# Fitting a minibinder to a Comamonas mRNA turnover protein

How does a small protein grip a surface where aspartates lie among aromatic rings and leucines? Covering nonpolar groups usually helps, but covering a carboxylate strips away water that needs a polar replacement. That is the problem posed by this target, a Comamonas protein involved in mRNA turnover and stability.

Target sequence: MKVSFFWIFSQDEKYPDCCTDIISEDGVDILACLLNDDGGQGYKNSIEWIDYGISKINKVIGNELKDFSWDRDSWGVNLRDDMAVIYSLLDDEYFVTMKINDFYDVLLRWRDFLNEDGENSVVVQK

Starting 75-residue minibinder: MSFMKRYKFRPPEREENVDKYKELFRLLLQIRALFVKVVKEYMDGKISEEEFVVYRREIQKVADEIIDKMIELNQ

Structure prediction before any mutation:
Amino acid sequence: MKVSFFWIFSQDEKYPDCCTDIISEDGVDILACLLNDDGGQGYKNSIEWIDYGISKINKVIGNELKDFSWDRDSWGVNLRDDMAVIYSLLDDEYFVTMKINDFYDVLLRWRDFLNEDGENSVVVQK
Amino acid sequence: MSFMKRYKFRPPEREENVDKYKELFRLLLQIRALFVKVVKEYMDGKISEEEFVVYRREIQKVADEIIDKMIELNQ
Repeated sequence: MKVSFFWIFSQDEKYPDCCTDIISEDGVDILACLLNDDGGQGYKNSIEWIDYGISKINKVIGNELKDFSWDRDSWGVNLRDDMAVIYSLLDDEYFVTMKINDFYDVLLRWRDFLNEDGENSVVVQK
Repeated sequence: MSFMKRYKFRPPEREENVDKYKELFRLLLQIRALFVKVVKEYMDGKISEEEFVVYRREIQKVADEIIDKMIELNQ
């Protein structure tokens, strides 16, 4: 699985974005859509959501929870057994399944990226 | 400024609007995929900064129009 993270600069604001090679049949990057879903509150708010998810992933892997689901505005994830299912809240044709450990690794990398300055930056200005 | 991150999507309550809303959502996701391709081309040096600014601006306009239509369906 290949994942790329980058920063976009616009009008003195900075926003993170990403892309993966987990693409739907019609070209949608479902995992990237989940990672980008910040609930309209900005990317720093996502860190708390990611930390909450990480704690629950650890409990599912450790058999303390049978399953767990959490979501933002448009995308969600269900954790059960050794799998993560990432899904759209708007269109049930959009979902992807991956190993829970692979999902965990991507979340950790995304969280680290959100806490770092400016690597792989893209400058966008009006 | 991210064309996906500032809007909270909620499915429409009126059944007659659901198919159109999903169609717009699908299109918006494809527009995001286009933007990512443009970003990659810029990072690879295949397009200039001036070209990137123009492409981003035009993509954002299309995304904003789609989002406006989705908002209207939920009124």

All structures and binding effects here are computed, not measured, and may be mistaken. Edits are always to the binder, and each mutant is compared with the parent sequence, the best design so far.

## R26Y + R32Q

In helix 1, R26 forms salt bridges with target D91 and E93, while R32 pairs with target D17 and hydrogen-bonds to the C18 backbone. Is R26Y + R32Q favourable for binding?

No, it is predicted to be unfavourable. Y26 hydrogen-bonds to target D91, Q32 rests against target C33, and the binder shifts. Removing two positive charges from acidic partners probably explains the loss.

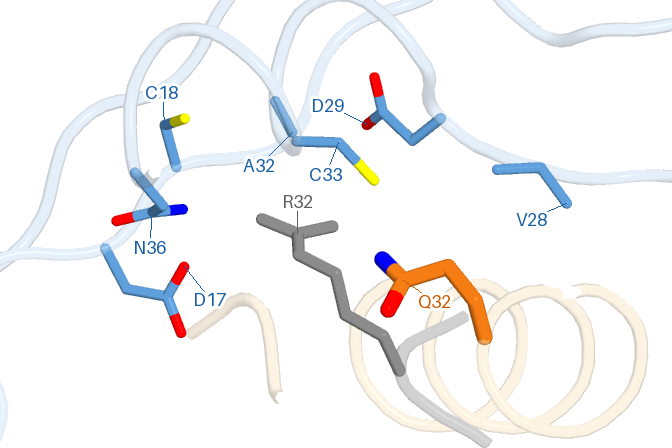
R32Q, with the old side chain gray, the new one orange, and target residues including D17, C18 and C33 blue. These views use one predicted model apiece and draw its polar contacts as dashes; some don't hold up in repeat predictions, and the text doesn't count them.

## A33V + K40M

Further along helix 1, A33 grazes target G27, and K40 lies against target C19. Does A33V + K40M gain or lose affinity?

It gains predicted affinity and becomes the parent sequence. V33 brushes target G27 and V28, while M40 reaches target F6 as well as C19. Fuller nonpolar coverage is the likely reason, though neither edit is tested alone.

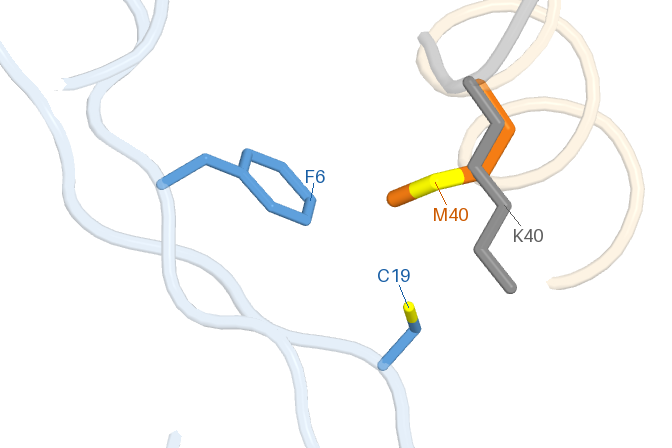
K40M beside target F6 and C19.

## S2G + K8V

In the N-terminal loop, S2 contacts target Y15, and K8 contacts target D73. What's the verdict on S2G + K8V?

Neutral: modelled binding is unchanged. Both contacts become marginal, suggesting that they contribute little in this parent sequence.

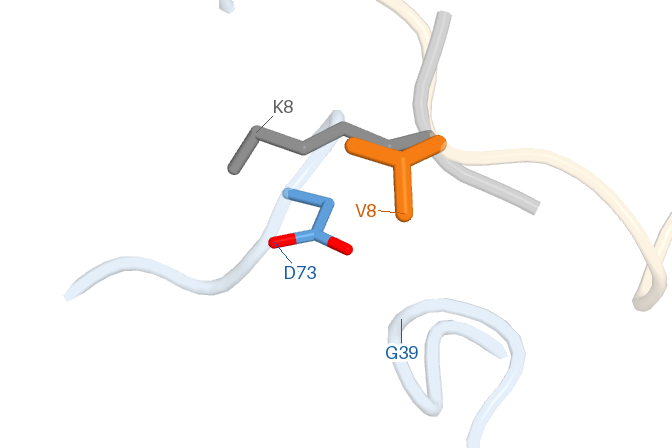
K8V beside target G39 and D73.

## R6H + V36L

Loop residue R6 forms a salt bridge with target D38, and V36 in helix 1 meets target C19. Does R6H + V36L weaken or strengthen binding?

Neither; predicted binding is steady. Both new side chains make only glancing contacts. The binder shifts, and its Y42 replaces F35 against target I8, so gains may offset losses.

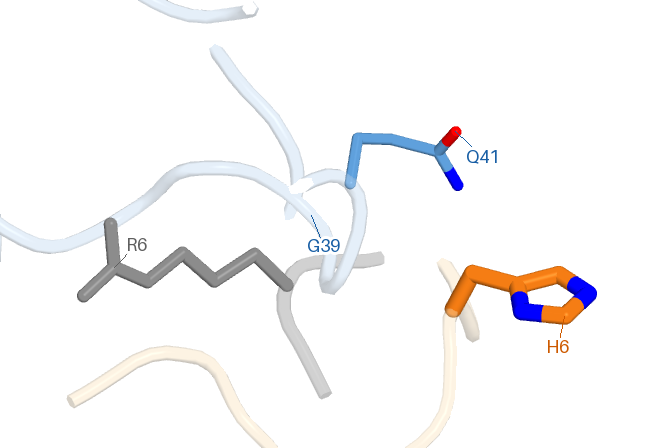
R6H near target G39 and Q41, with the old binder laid onto the new pose.

## R6K + K8R

Would R6K + K8R, changing the loop's contacts with target D38 and D73, compromise the binder's hold?

Unlikely; the computed hold stays about the same. K6 has no lasting partner, while R8 keeps target D73 and hydrogen-bonds to the G39 backbone, possibly compensating.

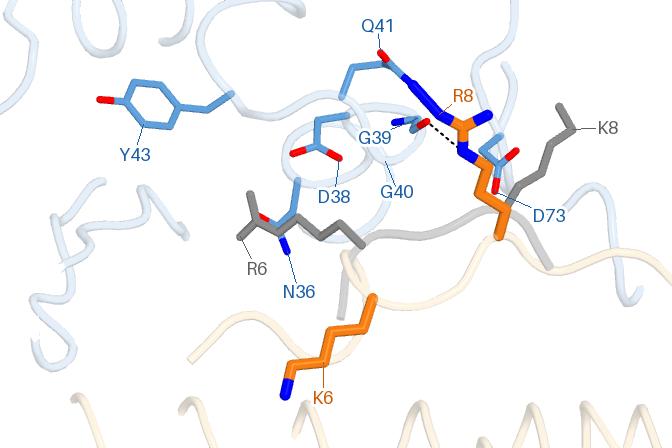
R6K and K8R near target D38, G39 and D73.

## R6K + E49L

R6 pairs with target D38, whereas E49 in helix 2 has no regular partner. Does R6K + E49L bind more tightly or more loosely?

It is predicted to bind about as well. K6 only skims target G40, and L49 remains unengaged. The D38 salt bridge looks dispensable.

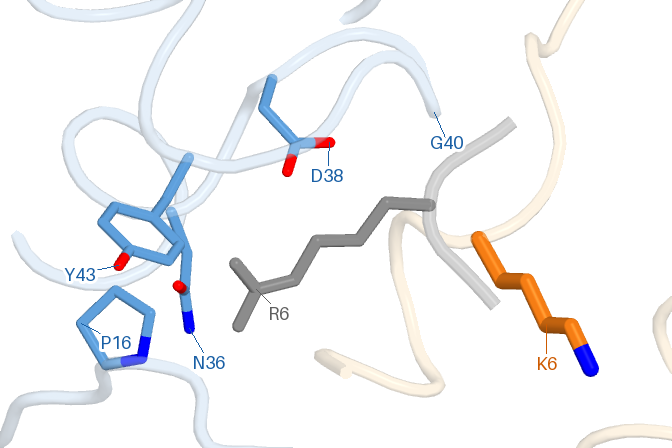
R6K near target D38 and G40.

## F9W + E49S

The binder's loop residue F9 leans on target L90, while E49 is free. Is F9W + E49S a favourable change?

The prediction is neutral, neither helpful nor harmful. W9 keeps target L90 and gains a backbone hydrogen bond with D73. Lost contacts at binder S2 and V36 may cancel any benefit, and S49 finds no partner.

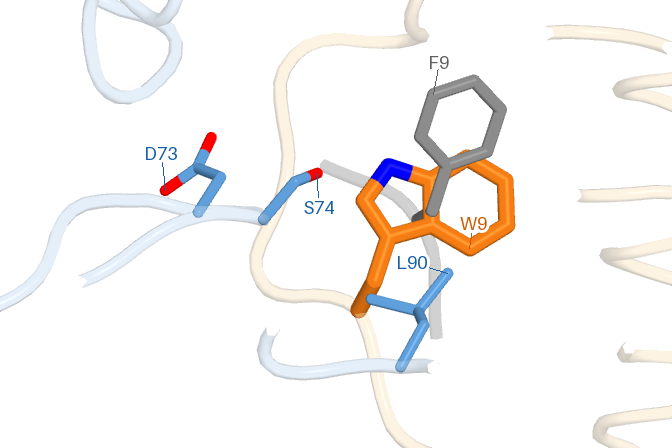
F9W beside target D73, S74 and L90.

## S2G + V53I

S2 sits against target Y15, and V53 in helix 2 makes no consistent contact. Does S2G + V53I gain or lose affinity?

Neither; computed affinity is essentially unchanged. G2 nearly loses target Y15, while I53 reaches target Q125, apparently an exchange of minor contacts.

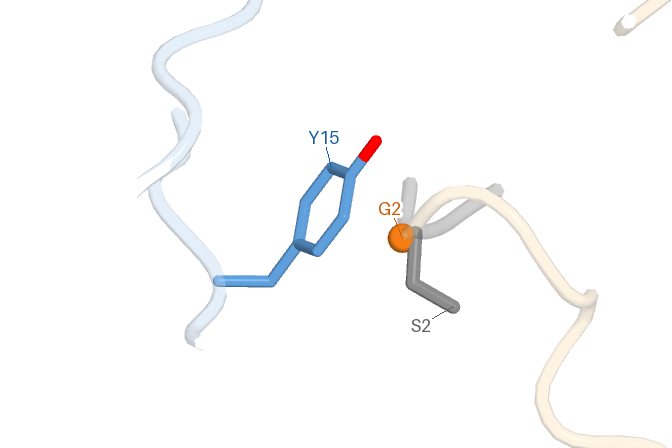
S2G beside target Y15.

## Q30A + E49Y

Q30 in helix 1 hydrogen-bonds to the backbone of target D26, and E49 is unengaged. What's the verdict on Q30A + E49Y?

Unfavourable, with far weaker predicted binding. A30 loses the bond, although Y49 gains one to the backbone of target F9. Since position 49 tolerates leucine and serine, losing the glutamine amide is the likelier cause, but tyrosine cannot be cleared.

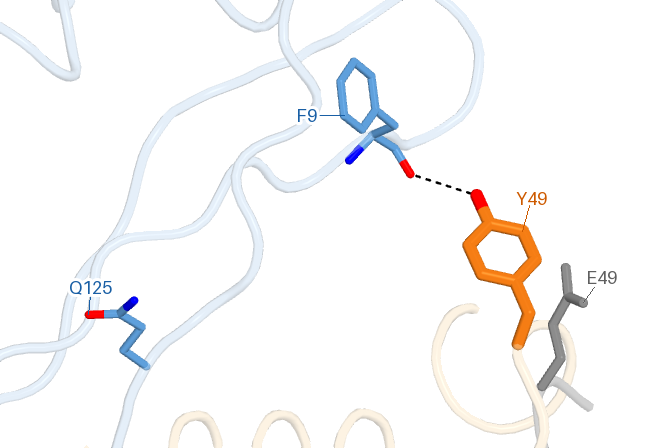
E49Y near target F9 and Q125.

## P11S + F25E

Loop residue P11 touches target L90, and F25 in helix 1 nestles against target W75, L90 and D91. Does P11S + F25E weaken or strengthen binding?

It greatly weakens predicted binding. The binder cannot be placed reliably, so its new contacts are unknown. A carboxylate would plausibly suit a greasy patch beside an aspartate poorly, and losing proline's rigidity may also hurt.

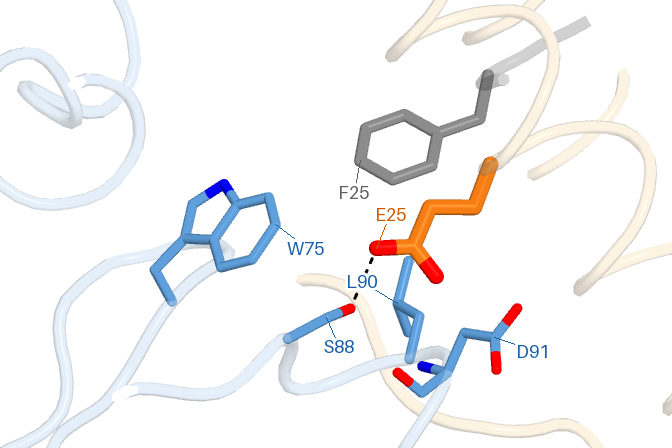
F25E with target W75, S88, L90 and D91.

## F3L + R6G

In the loop, F3 has no stable partner, and R6 pairs with target D38. Would F3L + R6G compromise the hold?

Unlikely; the modelled hold tightens, and this mutant becomes the parent sequence. L3 stays free, and G6 grazes target G39 and G40. Further along, binder F9 gains a backbone hydrogen bond to target S74, and R10 bonds to the target's R72 backbone. Glycine's flexibility may let the loop settle differently, though F3L could contribute.

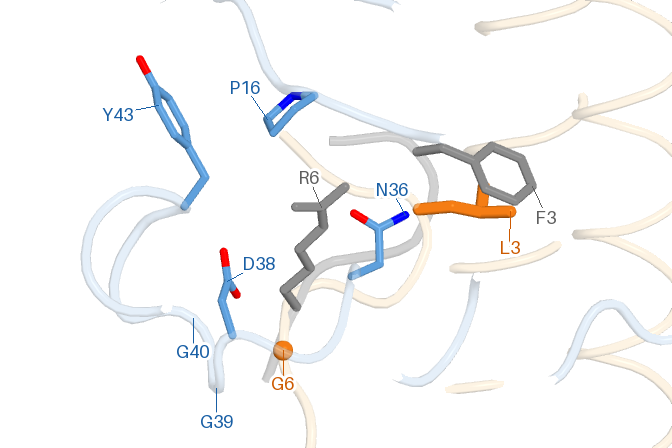
F3L and R6G with target D38, G39 and G40.

## S2G + F52Y

S2 now only brushes target Y15, and F52 in helix 2 is unengaged. Does S2G + F52Y bind more tightly or more loosely than the new parent sequence?

More loosely, by prediction. G2 still brushes Y15, and Y52 meets target V124, but binder R10 loses its bond to target R72. The loop may be disturbed indirectly.

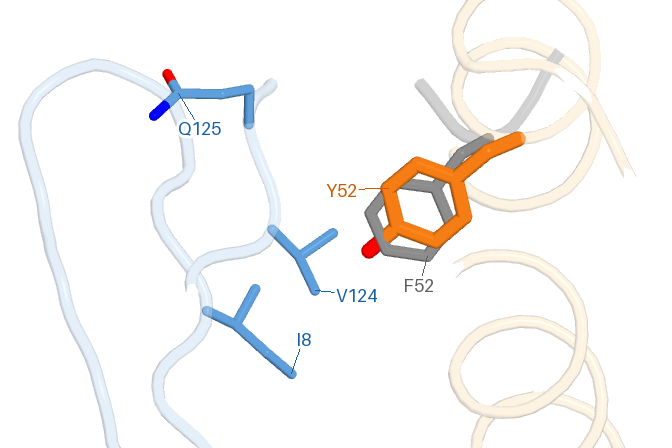
F52Y near target I8, V124 and Q125.

## K8V + F52Y

With K8 against target D73 and F52 free, is K8V + F52Y favourable?

No, it is computed to be unfavourable. V8 contacts target G39 and D73, and Y52 skims target I8 and Q125. Binder R10 lets go of target R72 and L89, again suggesting a less well seated loop.

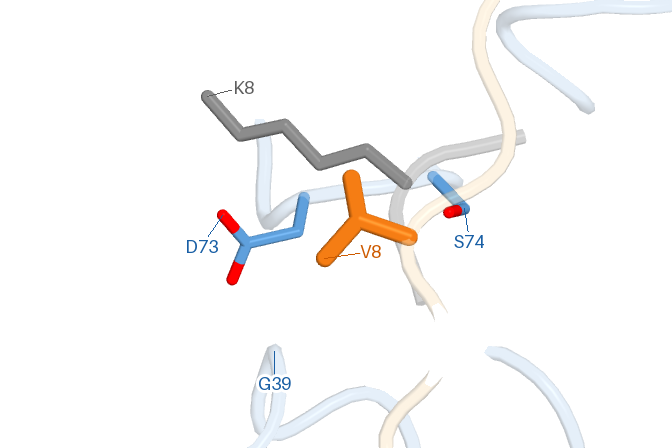
K8V near target G39, D73 and S74.

## K8V + V53I

K8 meets target D73, while V53 lacks a partner. Does K8V + V53I gain or lose affinity?

It loses predicted affinity. V8 touches target G39 and D73 and I53 stays free, but binder R10 loses both its hydrogen bonds. Each edit appears in an earlier neutral mutant, so the glycine-containing loop may be more sensitive.

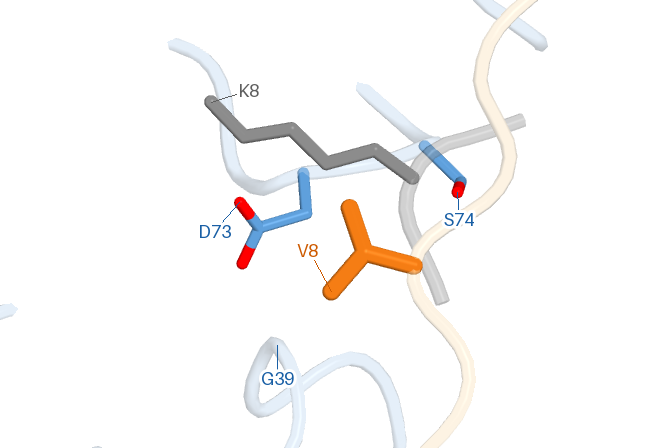
K8V with target G39, D73 and S74.

## F9Y + V33K

Binder F9 touches and hydrogen-bonds to target S74, and V33 now rests on target V28. What's the verdict on F9Y + V33K?

Unfavourable, with much weaker modelled binding. Y9 contacts target S74 and L90 but lacks the backbone bond, while K33 trades target V28 for G27 and the D26 backbone. A charge at a nonpolar contact, a displaced loop, or both could be responsible.

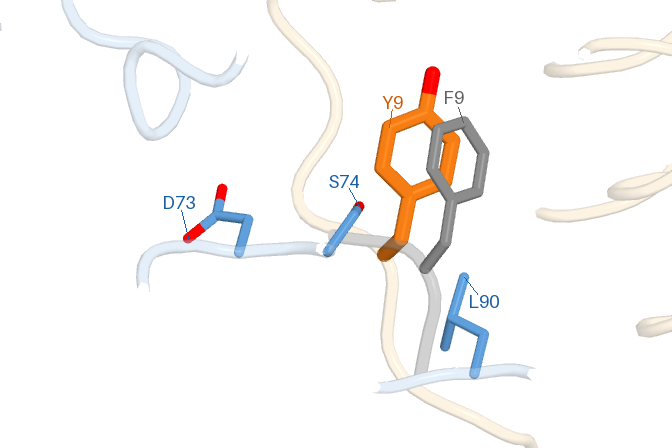
F9Y beside target D73, S74 and L90.

## R10I + R56M

Loop residue R10 bonds to the target's R72 and D73 backbones and touches L89, while R56 in helix 2 hydrogen-bonds to target Y15. Does R10I + R56M weaken or strengthen binding?

Neither; it is predicted to hold steady. I10 disengages, M56 merely grazes target Q125, and binder F9 releases target S74. The contacts do not explain this tolerance, which cautions against blaming earlier losses on R10 alone.

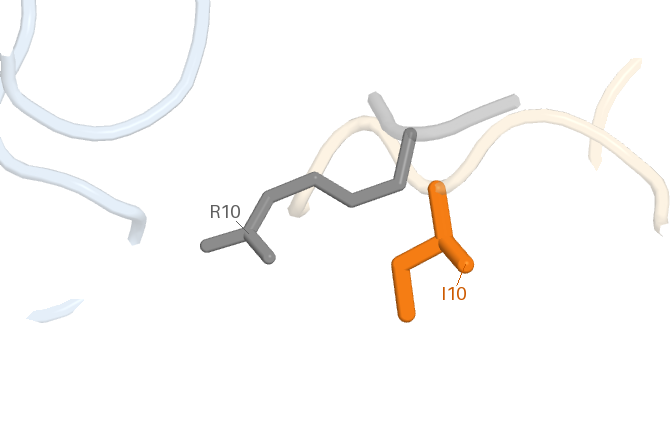
R10I, with the old binder laid onto the new pose.

## R10D + F35Y

R10 holds the target's R72 and D73 backbones, and F35 in helix 1 lies on target I8. Would R10D + F35Y compromise the hold?

Yes, a weaker hold is expected. D10 has no lasting contact, Y35 trades target I8 for a hydrogen bond to Y15, and binder F25 loses target W75. Since isoleucine is tolerated at position 10, repulsion near target D73 or altered helix packing seems likelier than the mere absence of arginine.

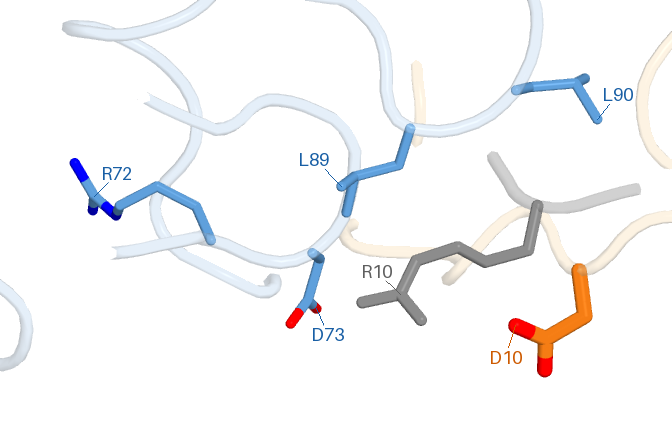
R10D near target R72, D73, L89 and L90.

## Which design comes out best?

The best carries A33V + K40M and F3L + R6G, and is predicted to bind far better than the start.

Final sequence: MSLMKGYKFRPPEREENVDKYKELFRLLLQIRVLFVKVVMEYMDGKISEEEFVVYRREIQKVADEIIDKMIELNQ

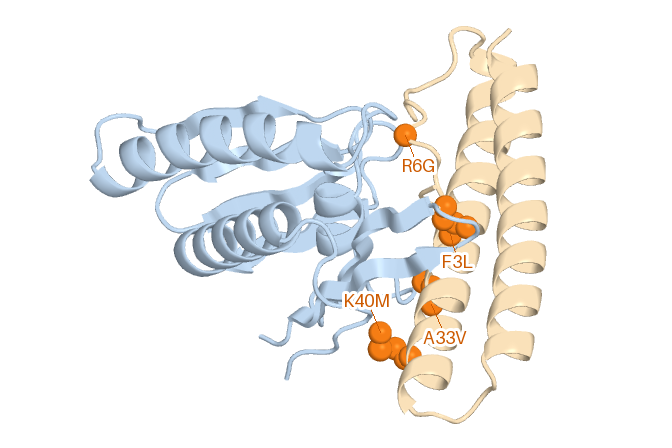
The final complex, with the target pale blue, the binder pale orange, and side chains that differ from the start as orange spheres.

## What does this target want from a binder?

The predictions favour a nonpolar face on helix 1: F25 and L29 around target W75, V33 on target V28, F35 on target I8, and V39, M40 and M43 around target F6. They also favour polar partners alongside it, with arginines at 26 and 32 near target carboxylates and Q30 bonded to the target's D26 backbone.

The loop does best with L3 and G6, keeping K8, F9 and P11 along target D73, S74 and L90. The salt bridge to target D38 appears unnecessary, and helix 2 edits bring no evident gain.

Because the edits come in pairs, individual blame remains uncertain. Still, the predictions argue against charges at 25 or 33, an acid at 10, tyrosine at 52, shortening Q30, or removing R26 and R32 together.